Student: The target is the hypervirulence associated protein TUDOR domain-containing protein from Hypsibioidea: MSESAASAAETTLWMKEKTEVKDGKKIHTLEKETVGPDGVSMLHTEKQKTYIDKDGHEHTEVKSKTKPIYD

The starting antibody Fv is: VH: EVQLVESGGSVVQPGRALRLSCAASGIPFNTYGSYWVRQAPGKGLEWLGYIRGRTNGKYYADSVKGRFTISRDNSKNTLYLQMNSLRIEDTAVYYCAKEFYDSDPNLVFDMVWGQGTTVTVSS VL: QSVLTQPRSVSGSPGQSVTISCTGTSSDIGKISPISWYQQHPGKAPKFMIYDDSNRASGVPDRFSGSKSGNTASLIISGLQAEDEADYYCSSFNDERKMVFGGGTQLTVL

The predicted pose of the binder on its target:
Amino acid sequence: MSESAASAAETTLWMKEKTEVKDGKKIHTLEKETVGPDGVSMLHTEKQKTYIDKDGHEHTEVKSKTKPIYD
Amino acid sequence: EVQLVESGGSVVQPGRALRLSCAASGIPFNTYGSYWVRQAPGKGLEWLGYIRGRTNGKYYADSVKGRFTISRDNSKNTLYLQMNSLRIEDTAVYYCAKEFYDSDPNLVFDMVWGQGTTVTVSS
Amino acid sequence: QSVLTQPRSVSGSPGQSVTISCTGTSSDIGKISPISWYQQHPGKAPKFMIYDDSNRASGVPDRFSGSKSGNTASLIISGLQAEDEADYYCSSFNDERKMVFGGGTQLTVL
């Protein structure tokens, strides 16, 4: 069931993704700018680290941050 | 009703400068982003630069960086494009465009464009 | 994106559907940024049609729709009308937060 789009309106202006492997871990980074009806630009960043532990289990750690763009 | 009107286009010699204006009505320039875009005769659209609405963050195309400057005068609700060191290849129709949210009925994101102003650079 | 590639022209008959493609040169890290679409009639300013890949701008008829899969965006125009004959441009921001337009596609309605 979809929710009403009108209650959460915002538009993504640009998005940048990067995936790299560092120290045996897969690192995925997403960065985007959005603007809503208040005209405030927001910078969203997310970083995921994925690795396999010594028992063969996959782990994912996620950090995210959202803040206004002030320039 | 949101409307943009460009002005200042003319015929100039290479090496000269020209300032274009884009006057807005129905929405302030200090809300949402604004663009300059040009179109050479018979060619496609070329983005020139962007300025954020609530802050002064600016981005320029490589082809004009260092020669063109975007500015805004909020008291006149006017966006400017200062074009220095004009070249023959700068000949084009110049458009301004502005993002906004249309509040009726559902806060739909939209963009309005001006009619364009023509710059001709020739010797 | 340093380049967005569109077919030079497409054609269709009234009442049919056409698809206009827009393919980005992929970056090292993945998919193209959100795509917008613009319509331009001869001698007129561009008109904003689609944003964020698939959302219609205000007043755009629902026979215009957008989608994106991988590095390719599509503008789909169903129920073609004579007034749809125009040039169509896609746009996106590249990795340096600079906007890029596709080369444009001329739609002819036969």
């Amino acid at each position: 069931m979809s929710e009403s789009a009108a209650s959460a309106a915002e538009t993504t202006l640009w998005m940048k993704e990067k995936t790299e492997v560092k120290d045996g871990k897969k690192i995925h980074t997403l960065e985007k700018e959005t603007v809503g009806p208040d005209g405030v630009s927001m910078l969203h960043t997310e970083k995921q680290k994925t690795y396999i532990d010594k028992d063969g289990h996959e782990h994912t750690e996620v950090k995210s941050k959202t803040k206004p763009i002030y320039d | 009703e949101v409307q943009l009107v460009e002005s200042g286009g003319s015929v100039v010699q290479p090496g000269r400068a020209l300032r274009l204006s884009c006057a807005a009505s129905g929405i302030p320039f200090n809300t949402y982003g604004s663009y300059w875009v040009r179109q050479a005769p018979g060619k496609g659209l070329e983005w020139l630069g962007y300025i954020r609405g609530r802050t002064n963050g600016k981005y320029y195309a490589d082809s004009v960086k260092g020669r063109f400057t975007i500015s805004r005068d909020n008291s006149k609700n006017t966006l400017y494009l200062q074009m220095n060191s004009l070249r023959i290849e700068d000949t084009a129709v110049y458009y301004c465009a502005k993002e906004f949210y249309d509040s009726d009925p559902n806060l739909v994101f939209d963009m309005v464009w001006g009619q364009g102003t023509t710059v001709t650079v020739s010797s | 994106q340093s380049v967005l590639t569109q077919p030079r022209s497409v054609s269709g008959s009234p009442g049919q559907s056409v698809t206009i493609s827009c393919t980005g040169t992929s970056s090292d890290i993945g998919k193209i940024s959100p795509i917008s679409w613009y319509q331009q009639h001869p001698g007129k300013a561009p008109k904003f049609m689609i944003y964020d890949d698939s959302n219609r701008a205000s007043g755009v008829p629902d026979r215009f729709s957008g989608s994106k899969s991988g590095n390719t965006a599509s503008l789909i125009i169903s129920g073609l009308q004579a007034e749809d004959e125009a040039d169509y441009y896609c746009s996106s921001f590249n990795d340096e937060r600079k906007m890029v337009f596709g080369g444009g596609t001329q739609l002819t309605v036969l």

Tutor: All structures and outcomes here come from computation, not experiment.

Student: Numbering each chain sequentially, light-chain Pro34 touches target Thr12 and Trp14, while light-chain Arg97 touches Trp14 and pairs with Glu31. Does Pro34→Ser/Arg97→Asp favour binding?

Tutor: It is predicted to disfavour binding, and no reliable pose emerges. Losing proline's ring or placing an acid near target Glu31 could be responsible.

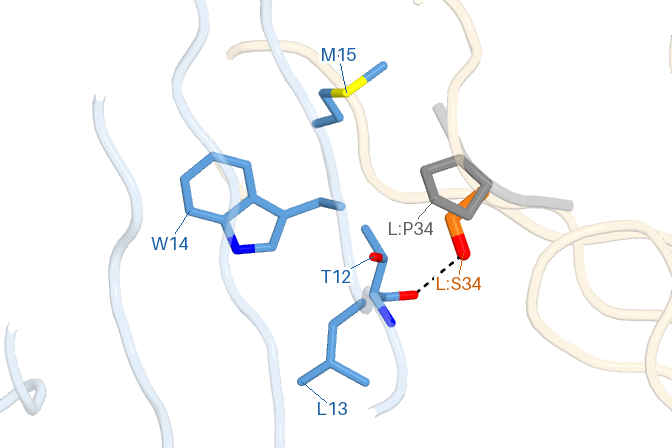
Light-chain Pro34→Ser near Thr12 and Trp14, with the old side chain gray, the new orange and target residues blue. In every panel, a dashed line is a polar contact in that particular model; the discussion ignores those that don't recur across predictions.

Student: Heavy-chain Arg52 forms salt bridges with target Glu33 and Asp71; light-chain Phe93 contacts Leu13 and Trp14. How does Arg52→Ile/Phe93→Trp affect the bound state?

Tutor: The modelled complex is greatly destabilised, its geometry uncertain. Isoleucine cannot pair with acids, and tryptophan may crowd its neighbours.

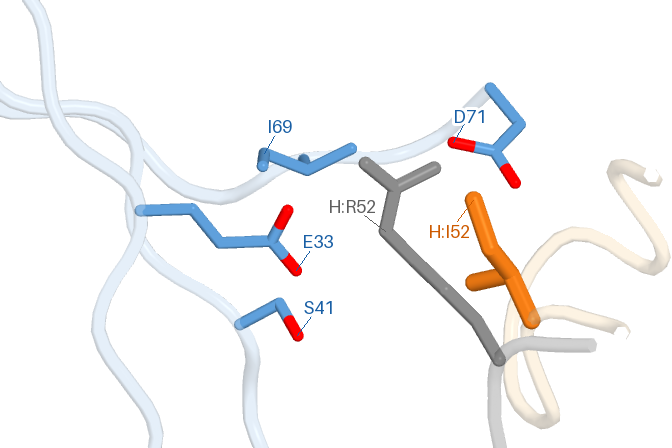
Heavy-chain Arg52→Ile, overlaid on the earlier pose, near target Glu33 and Asp71.

Student: Heavy-chain Phe109 rests against target Thr11 and Val35. Is Phe109→Tyr with light-chain Phe93→Gln a stronger binder or a weaker one?

Tutor: Stronger, by prediction, so both mutations enter the baseline. Tyr109 keeps Thr11, while Gln93 only grazes target Leu13 and Trp14. Heavy-chain Arg52, Tyr59 and Tyr101 gain hydrogen bonds as Thr55 and Gly57 lose theirs, so the benefit may be indirect.

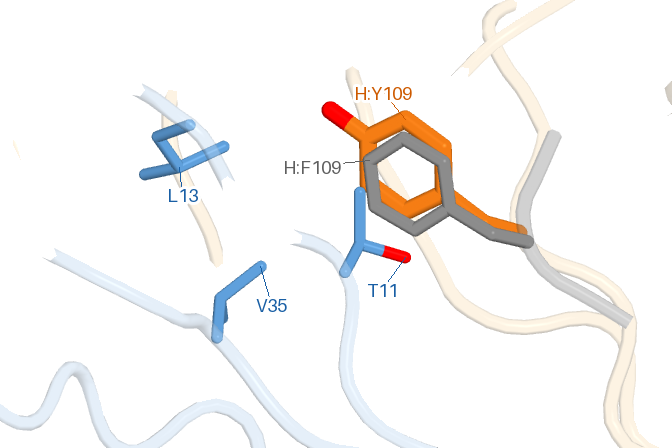
Heavy-chain Phe109→Tyr near target Thr11 and Val35.

Student: Heavy-chain Arg52 now also bonds to target Ser41; light-chain Lys31 brushes Glu17. Does Arg52→Val/Lys31→Gln favour binding?

Tutor: It strongly disfavours predicted binding, leaving no trustworthy pose. Losing arginine's salt bridges is the likelier cause, since lysine made little contact.

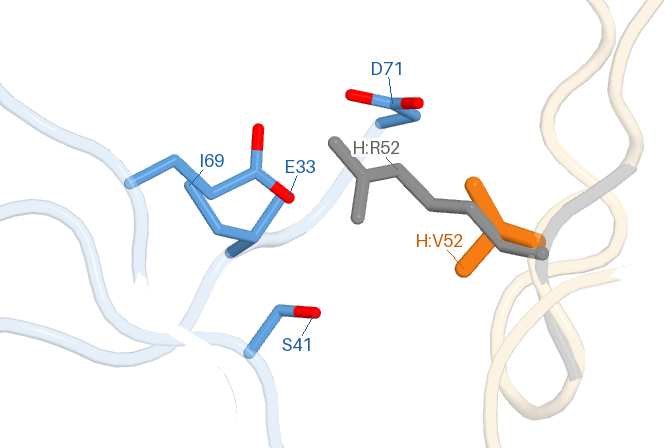
Heavy-chain Arg52→Val, overlaid on the earlier pose, near target Glu33, Ser41 and Asp71.

Student: Heavy-chain Tyr109 touches target Thr11; light-chain Asp95 touches Trp14 and pairs with Lys16. What does Tyr109→Val/Asp95→Arg do to the complex?

Tutor: It is predicted to be greatly destabilised, with no dependable structure. Arginine may repel target Lys16, and valine may leave a gap.

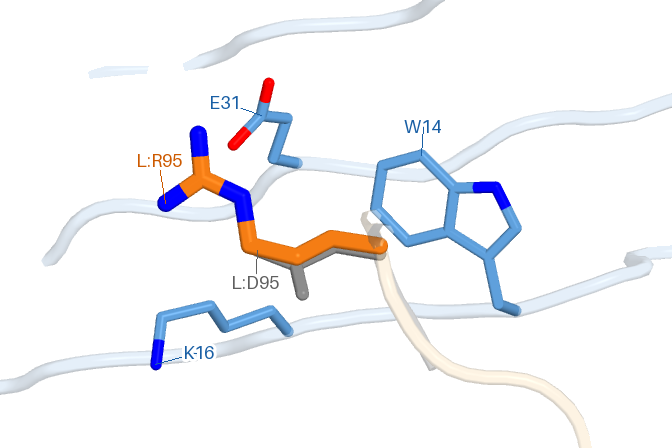
Light-chain Asp95→Arg near target Trp14, Lys16 and Glu31.

Student: Is heavy-chain Tyr109→Arg with light-chain Gln93→Val, at the lightly engaged position beside target Leu13 and Trp14, stronger or weaker?

Tutor: Weaker, as modelled. Arg109 bonds to the target's Thr12 backbone and Val93 meets Leu13 and Trp14, but the pose shifts. Heavy-chain Tyr32 loses its bond to target Pro37, and Tyr101 its bond to Ala9, perhaps offsetting those gains.

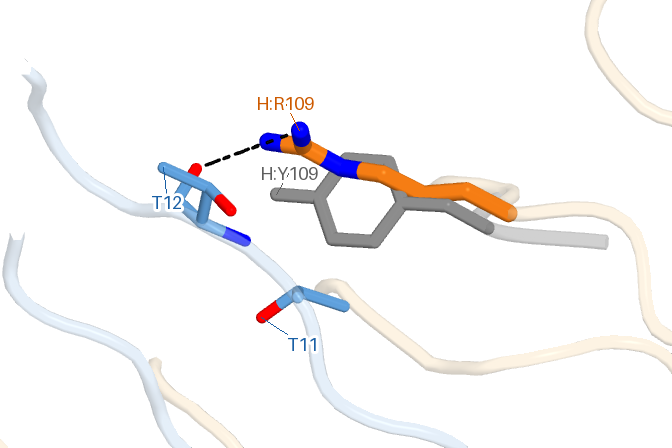
Heavy-chain Tyr109→Arg near target Thr11 and Thr12, with the old binder overlaid on the new pose.

Student: Light-chain Asp52 bonds to the target's Thr12 backbone. Does light-chain Lys31→Tyr/Asp52→Leu, which also replaces the lysine near Glu17, favour binding?

Tutor: It favours predicted binding and becomes the baseline. Leu52 covers target Thr11 and Thr12, and Tyr31 lies against Lys16. Light-chain Gly30 and Ile32 gain backbone hydrogen bonds with target Glu17 and Met15, suggesting better pairing along that strand.

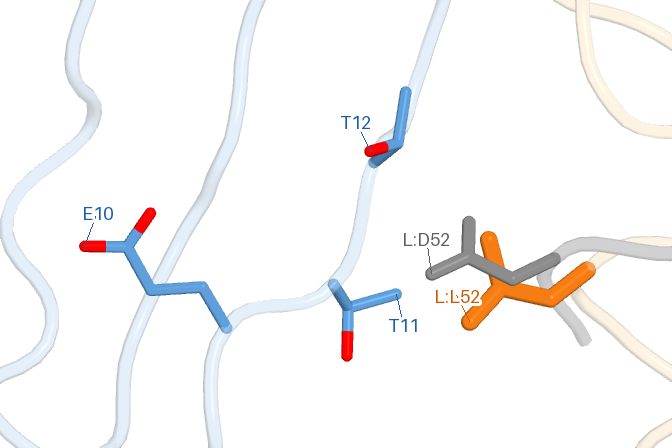
Light-chain Asp52→Leu near target Thr11 and Thr12.

Student: Here heavy-chain Gly57 again bonds to target Asp71 through the backbone, and light-chain Arg97 contacts Leu13 and pairs with Glu33. How does Gly57→Thr/Arg97→Lys affect the bound state?

Tutor: The computed complex is greatly destabilised. Lysine keeps the salt bridge but loses Leu13, and threonine loses the backbone bond. Arginine's shape or glycine's flexibility may matter.

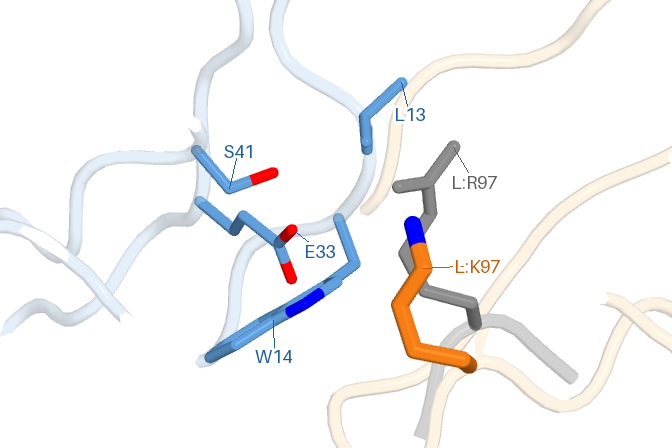
Light-chain Arg97→Lys near target Leu13 and Glu33.

Student: Heavy-chain Tyr32 contacts target Pro37 and Gly39; light-chain Leu52 covers Thr11 and Thr12. Is Tyr32→Trp/Leu52→Tyr stronger or weaker?

Tutor: Neither; predicted binding is about equivalent, so the baseline stays. Trp32 keeps both contacts, moving its backbone bond from target Pro37 to Gly36, while Tyr52 retains only Thr12. Both sites seem to tolerate larger rings.

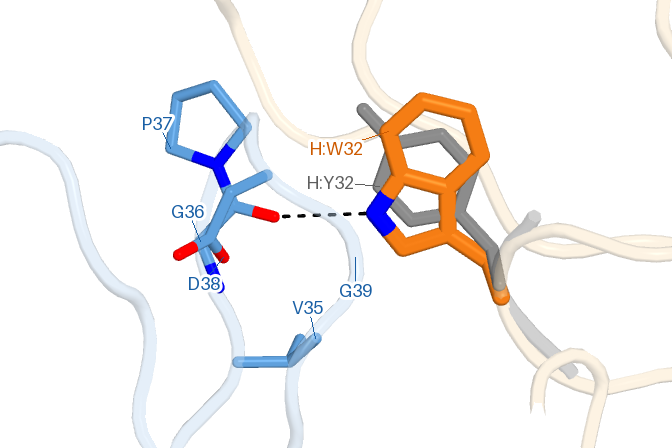
Heavy-chain Tyr32→Trp near target Gly36, Pro37 and Gly39.

Student: Light-chain Asn94 skims target Trp14, while Asp95 contacts it and pairs with Lys16. Does Asn94→Arg/Asp95→Glu favour binding?

Tutor: It does in the prediction, and both mutations carry forward. Glu95 keeps those contacts despite nearby target Glu31, and Arg94 remains peripheral. Light-chain Arg97 gains a bond to target Ser41 and closer contact with Glu33, so the loop may sit better.

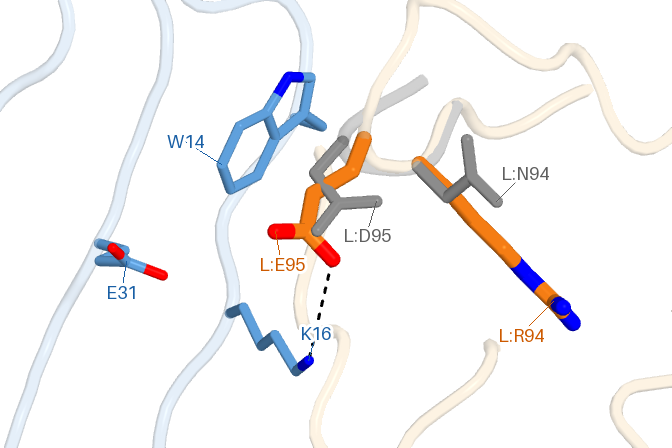
Light-chain Asn94→Arg/Asp95→Glu near target Trp14, Lys16 and Glu31.

Student: Light-chain Arg97 now engages target Leu13, Glu33 and Ser41, and Leu52 still covers both threonines. What does Leu52→Phe/Arg97→Asn do to the complex?

Tutor: It is predicted to be greatly destabilised. Asn97 keeps only a hydrogen bond to Glu33, Phe52 loses Thr11, and backbone pairing with target Met15 disappears. Tyr52 seemed tolerated, so I suspect the missing arginine.

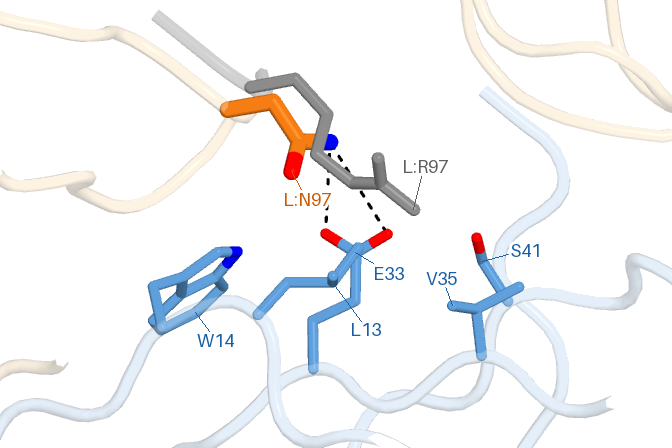
Light-chain Arg97→Asn near target Leu13, Glu33 and Ser41.

Student: Heavy-chain Tyr32 still holds target Pro37. Is Tyr32→Glu with light-chain Arg97→Lys stronger or weaker?

Tutor: Much weaker, by prediction. Glu32 retains only target Gly39, and Lys97 scarcely reaches Leu13 or Glu33. Losing the ring against proline and losing the salt bridge could both contribute.

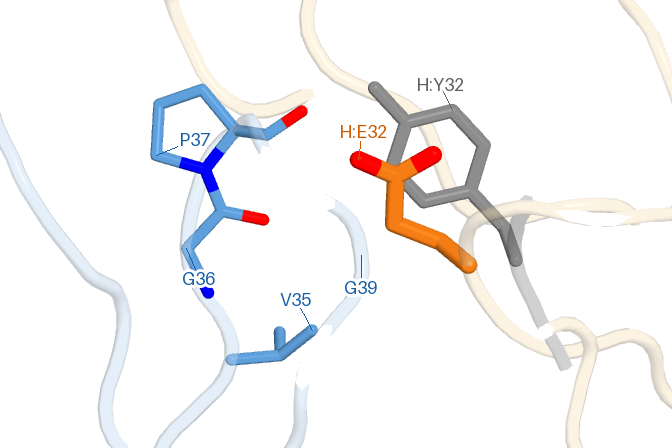
Heavy-chain Tyr32→Glu near target Pro37 and Gly39.

Student: Heavy-chain Tyr101 hydrogen-bonds to target Ala9, Thr11 and Val35. Does Tyr101→Trp with light-chain Arg97→Leu favour binding?

Tutor: It disfavours modelled binding. Trp101 makes broad contact but trades those bonds for one to target Gly36; Leu97 keeps only Leu13. Nonpolar contact apparently cannot replace the lost polar interactions.

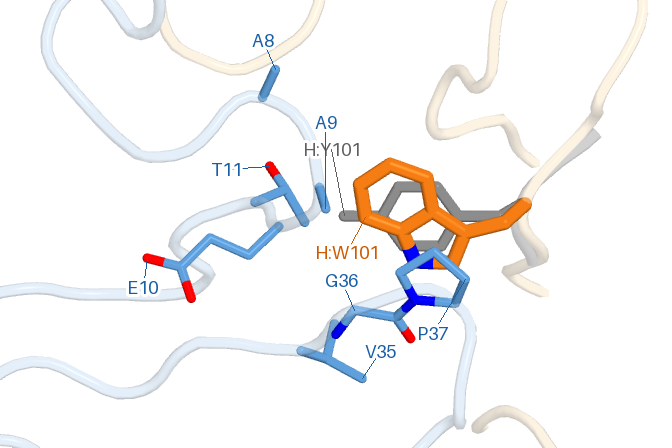
Heavy-chain Tyr101→Trp near target Ala9, Thr11, Val35 and Gly36.

Student: Heavy-chain Thr31 lightly touches target Asp38 and Gly39. How does Thr31→Tyr with light-chain Leu52→His affect the bound state?

Tutor: It is essentially unaltered in the prediction, and the baseline stays. Tyr31 only brushes Gly39, while His52 keeps target Thr12 but loses Thr11, suggesting that contact is dispensable.

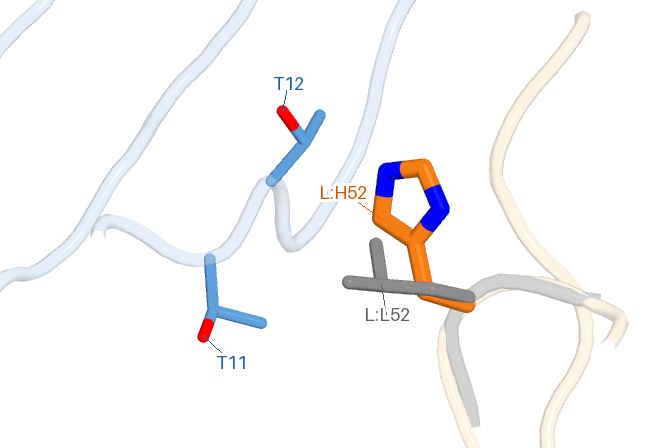
Light-chain Leu52→His near target Thr11 and Thr12.

Student: Heavy-chain Arg52 still bridges target Glu33 and Asp71, and light-chain Arg94 skims Trp14. Is Arg52→Ser/Arg94→Lys stronger or weaker?

Tutor: Far weaker, as computed. Serine loses both salt bridges and merely grazes target Tyr70, while heavy-chain Tyr59 releases Asp71. Lys94 stays peripheral, so the lost Arg52 probably dominates.

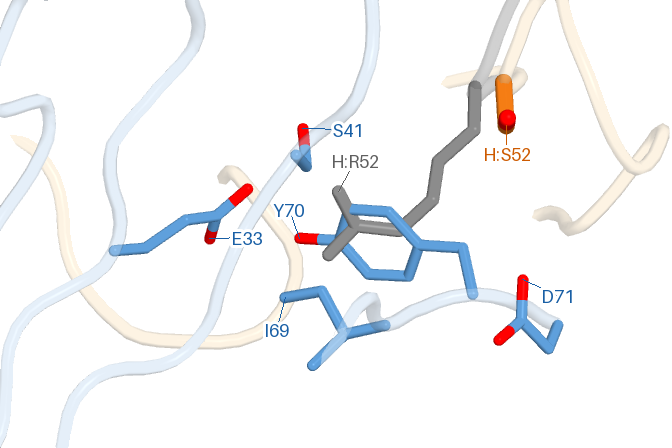
Heavy-chain Arg52→Ser near target Glu33, Tyr70 and Asp71.

Student: Heavy-chain Arg54 bonds to the target's Asp38 backbone and touches Gly39; light-chain Tyr31 meets Lys16. Does Arg54→Gly/Tyr31→Leu favour binding?

Tutor: It is predicted to disfavour binding. Neither replacement holds a lasting contact, and light-chain backbone bonds to target Met15 and Glu17 are lost. Loosening both patches may explain it.

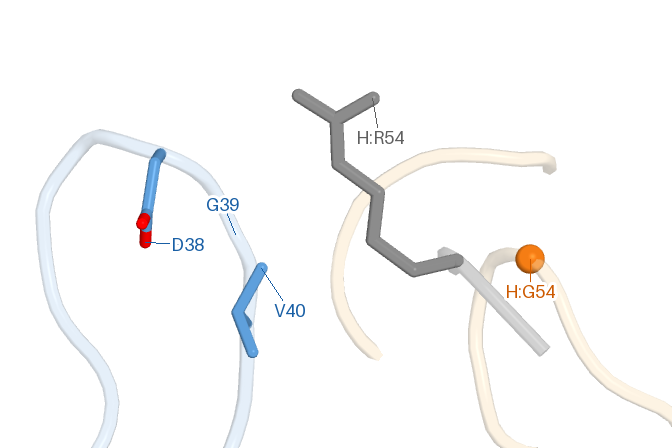
Heavy-chain Arg54→Gly near target Asp38 and Gly39.

Student: Which design is best overall?

Tutor: The one carrying heavy-chain Phe109→Tyr and light-chain Lys31→Tyr/Asp52→Leu/Phe93→Gln/Asn94→Arg/Asp95→Glu. It has a confidently modelled interface and far better predicted binding than the start: VH: EVQLVESGGSVVQPGRALRLSCAASGIPFNTYGSYWVRQAPGKGLEWLGYIRGRTNGKYYADSVKGRFTISRDNSKNTLYLQMNSLRIEDTAVYYCAKEFYDSDPNLVYDMVWGQGTTVTVSS VL: QSVLTQPRSVSGSPGQSVTISCTGTSSDIGYISPISWYQQHPGKAPKFMIYLDSNRASGVPDRFSGSKSGNTASLIISGLQAEDEADYYCSSQREERKMVFGGGTQLTVL

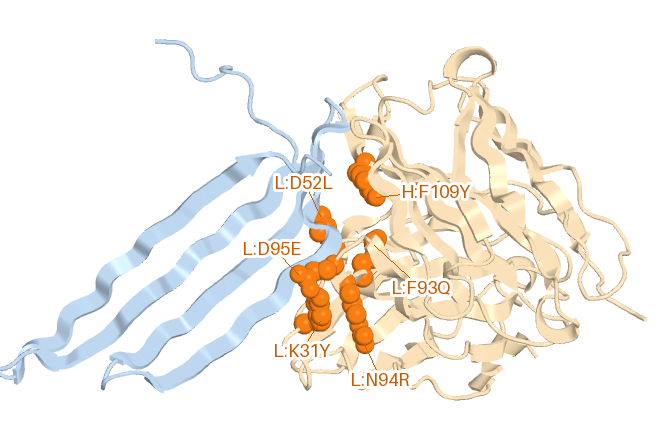
The final complex, with the target pale blue, the binder pale orange and changed side chains as orange spheres.

Student: What does this target want from a binder?

Tutor: Mutations came in pairs, so individual credit is inferred. The predictions favour arginine at heavy-chain 52, between target Glu33 and Asp71, and at light-chain 97, spanning Leu13, Glu33 and Ser41. Every variant replacing either fared worse, even with lysine at 97.

They also favour aromatic heavy-chain residues: Tyr or Trp at 32 against target Pro37, Tyr101 bonding to Ala9, Thr11 and Val35, and Tyr109 beside Thr11. Heavy-chain Arg54 is best kept by target Asp38. On the light chain, they favour an acid at 95 and Tyr31 near target Lys16, backbone pairing with Met15, and an uncharged residue at 52 against Thr12. Avoid reversing the paired charges, stripping the heavy-chain rings, or trading salt bridges and hydrogen bonds for bulk.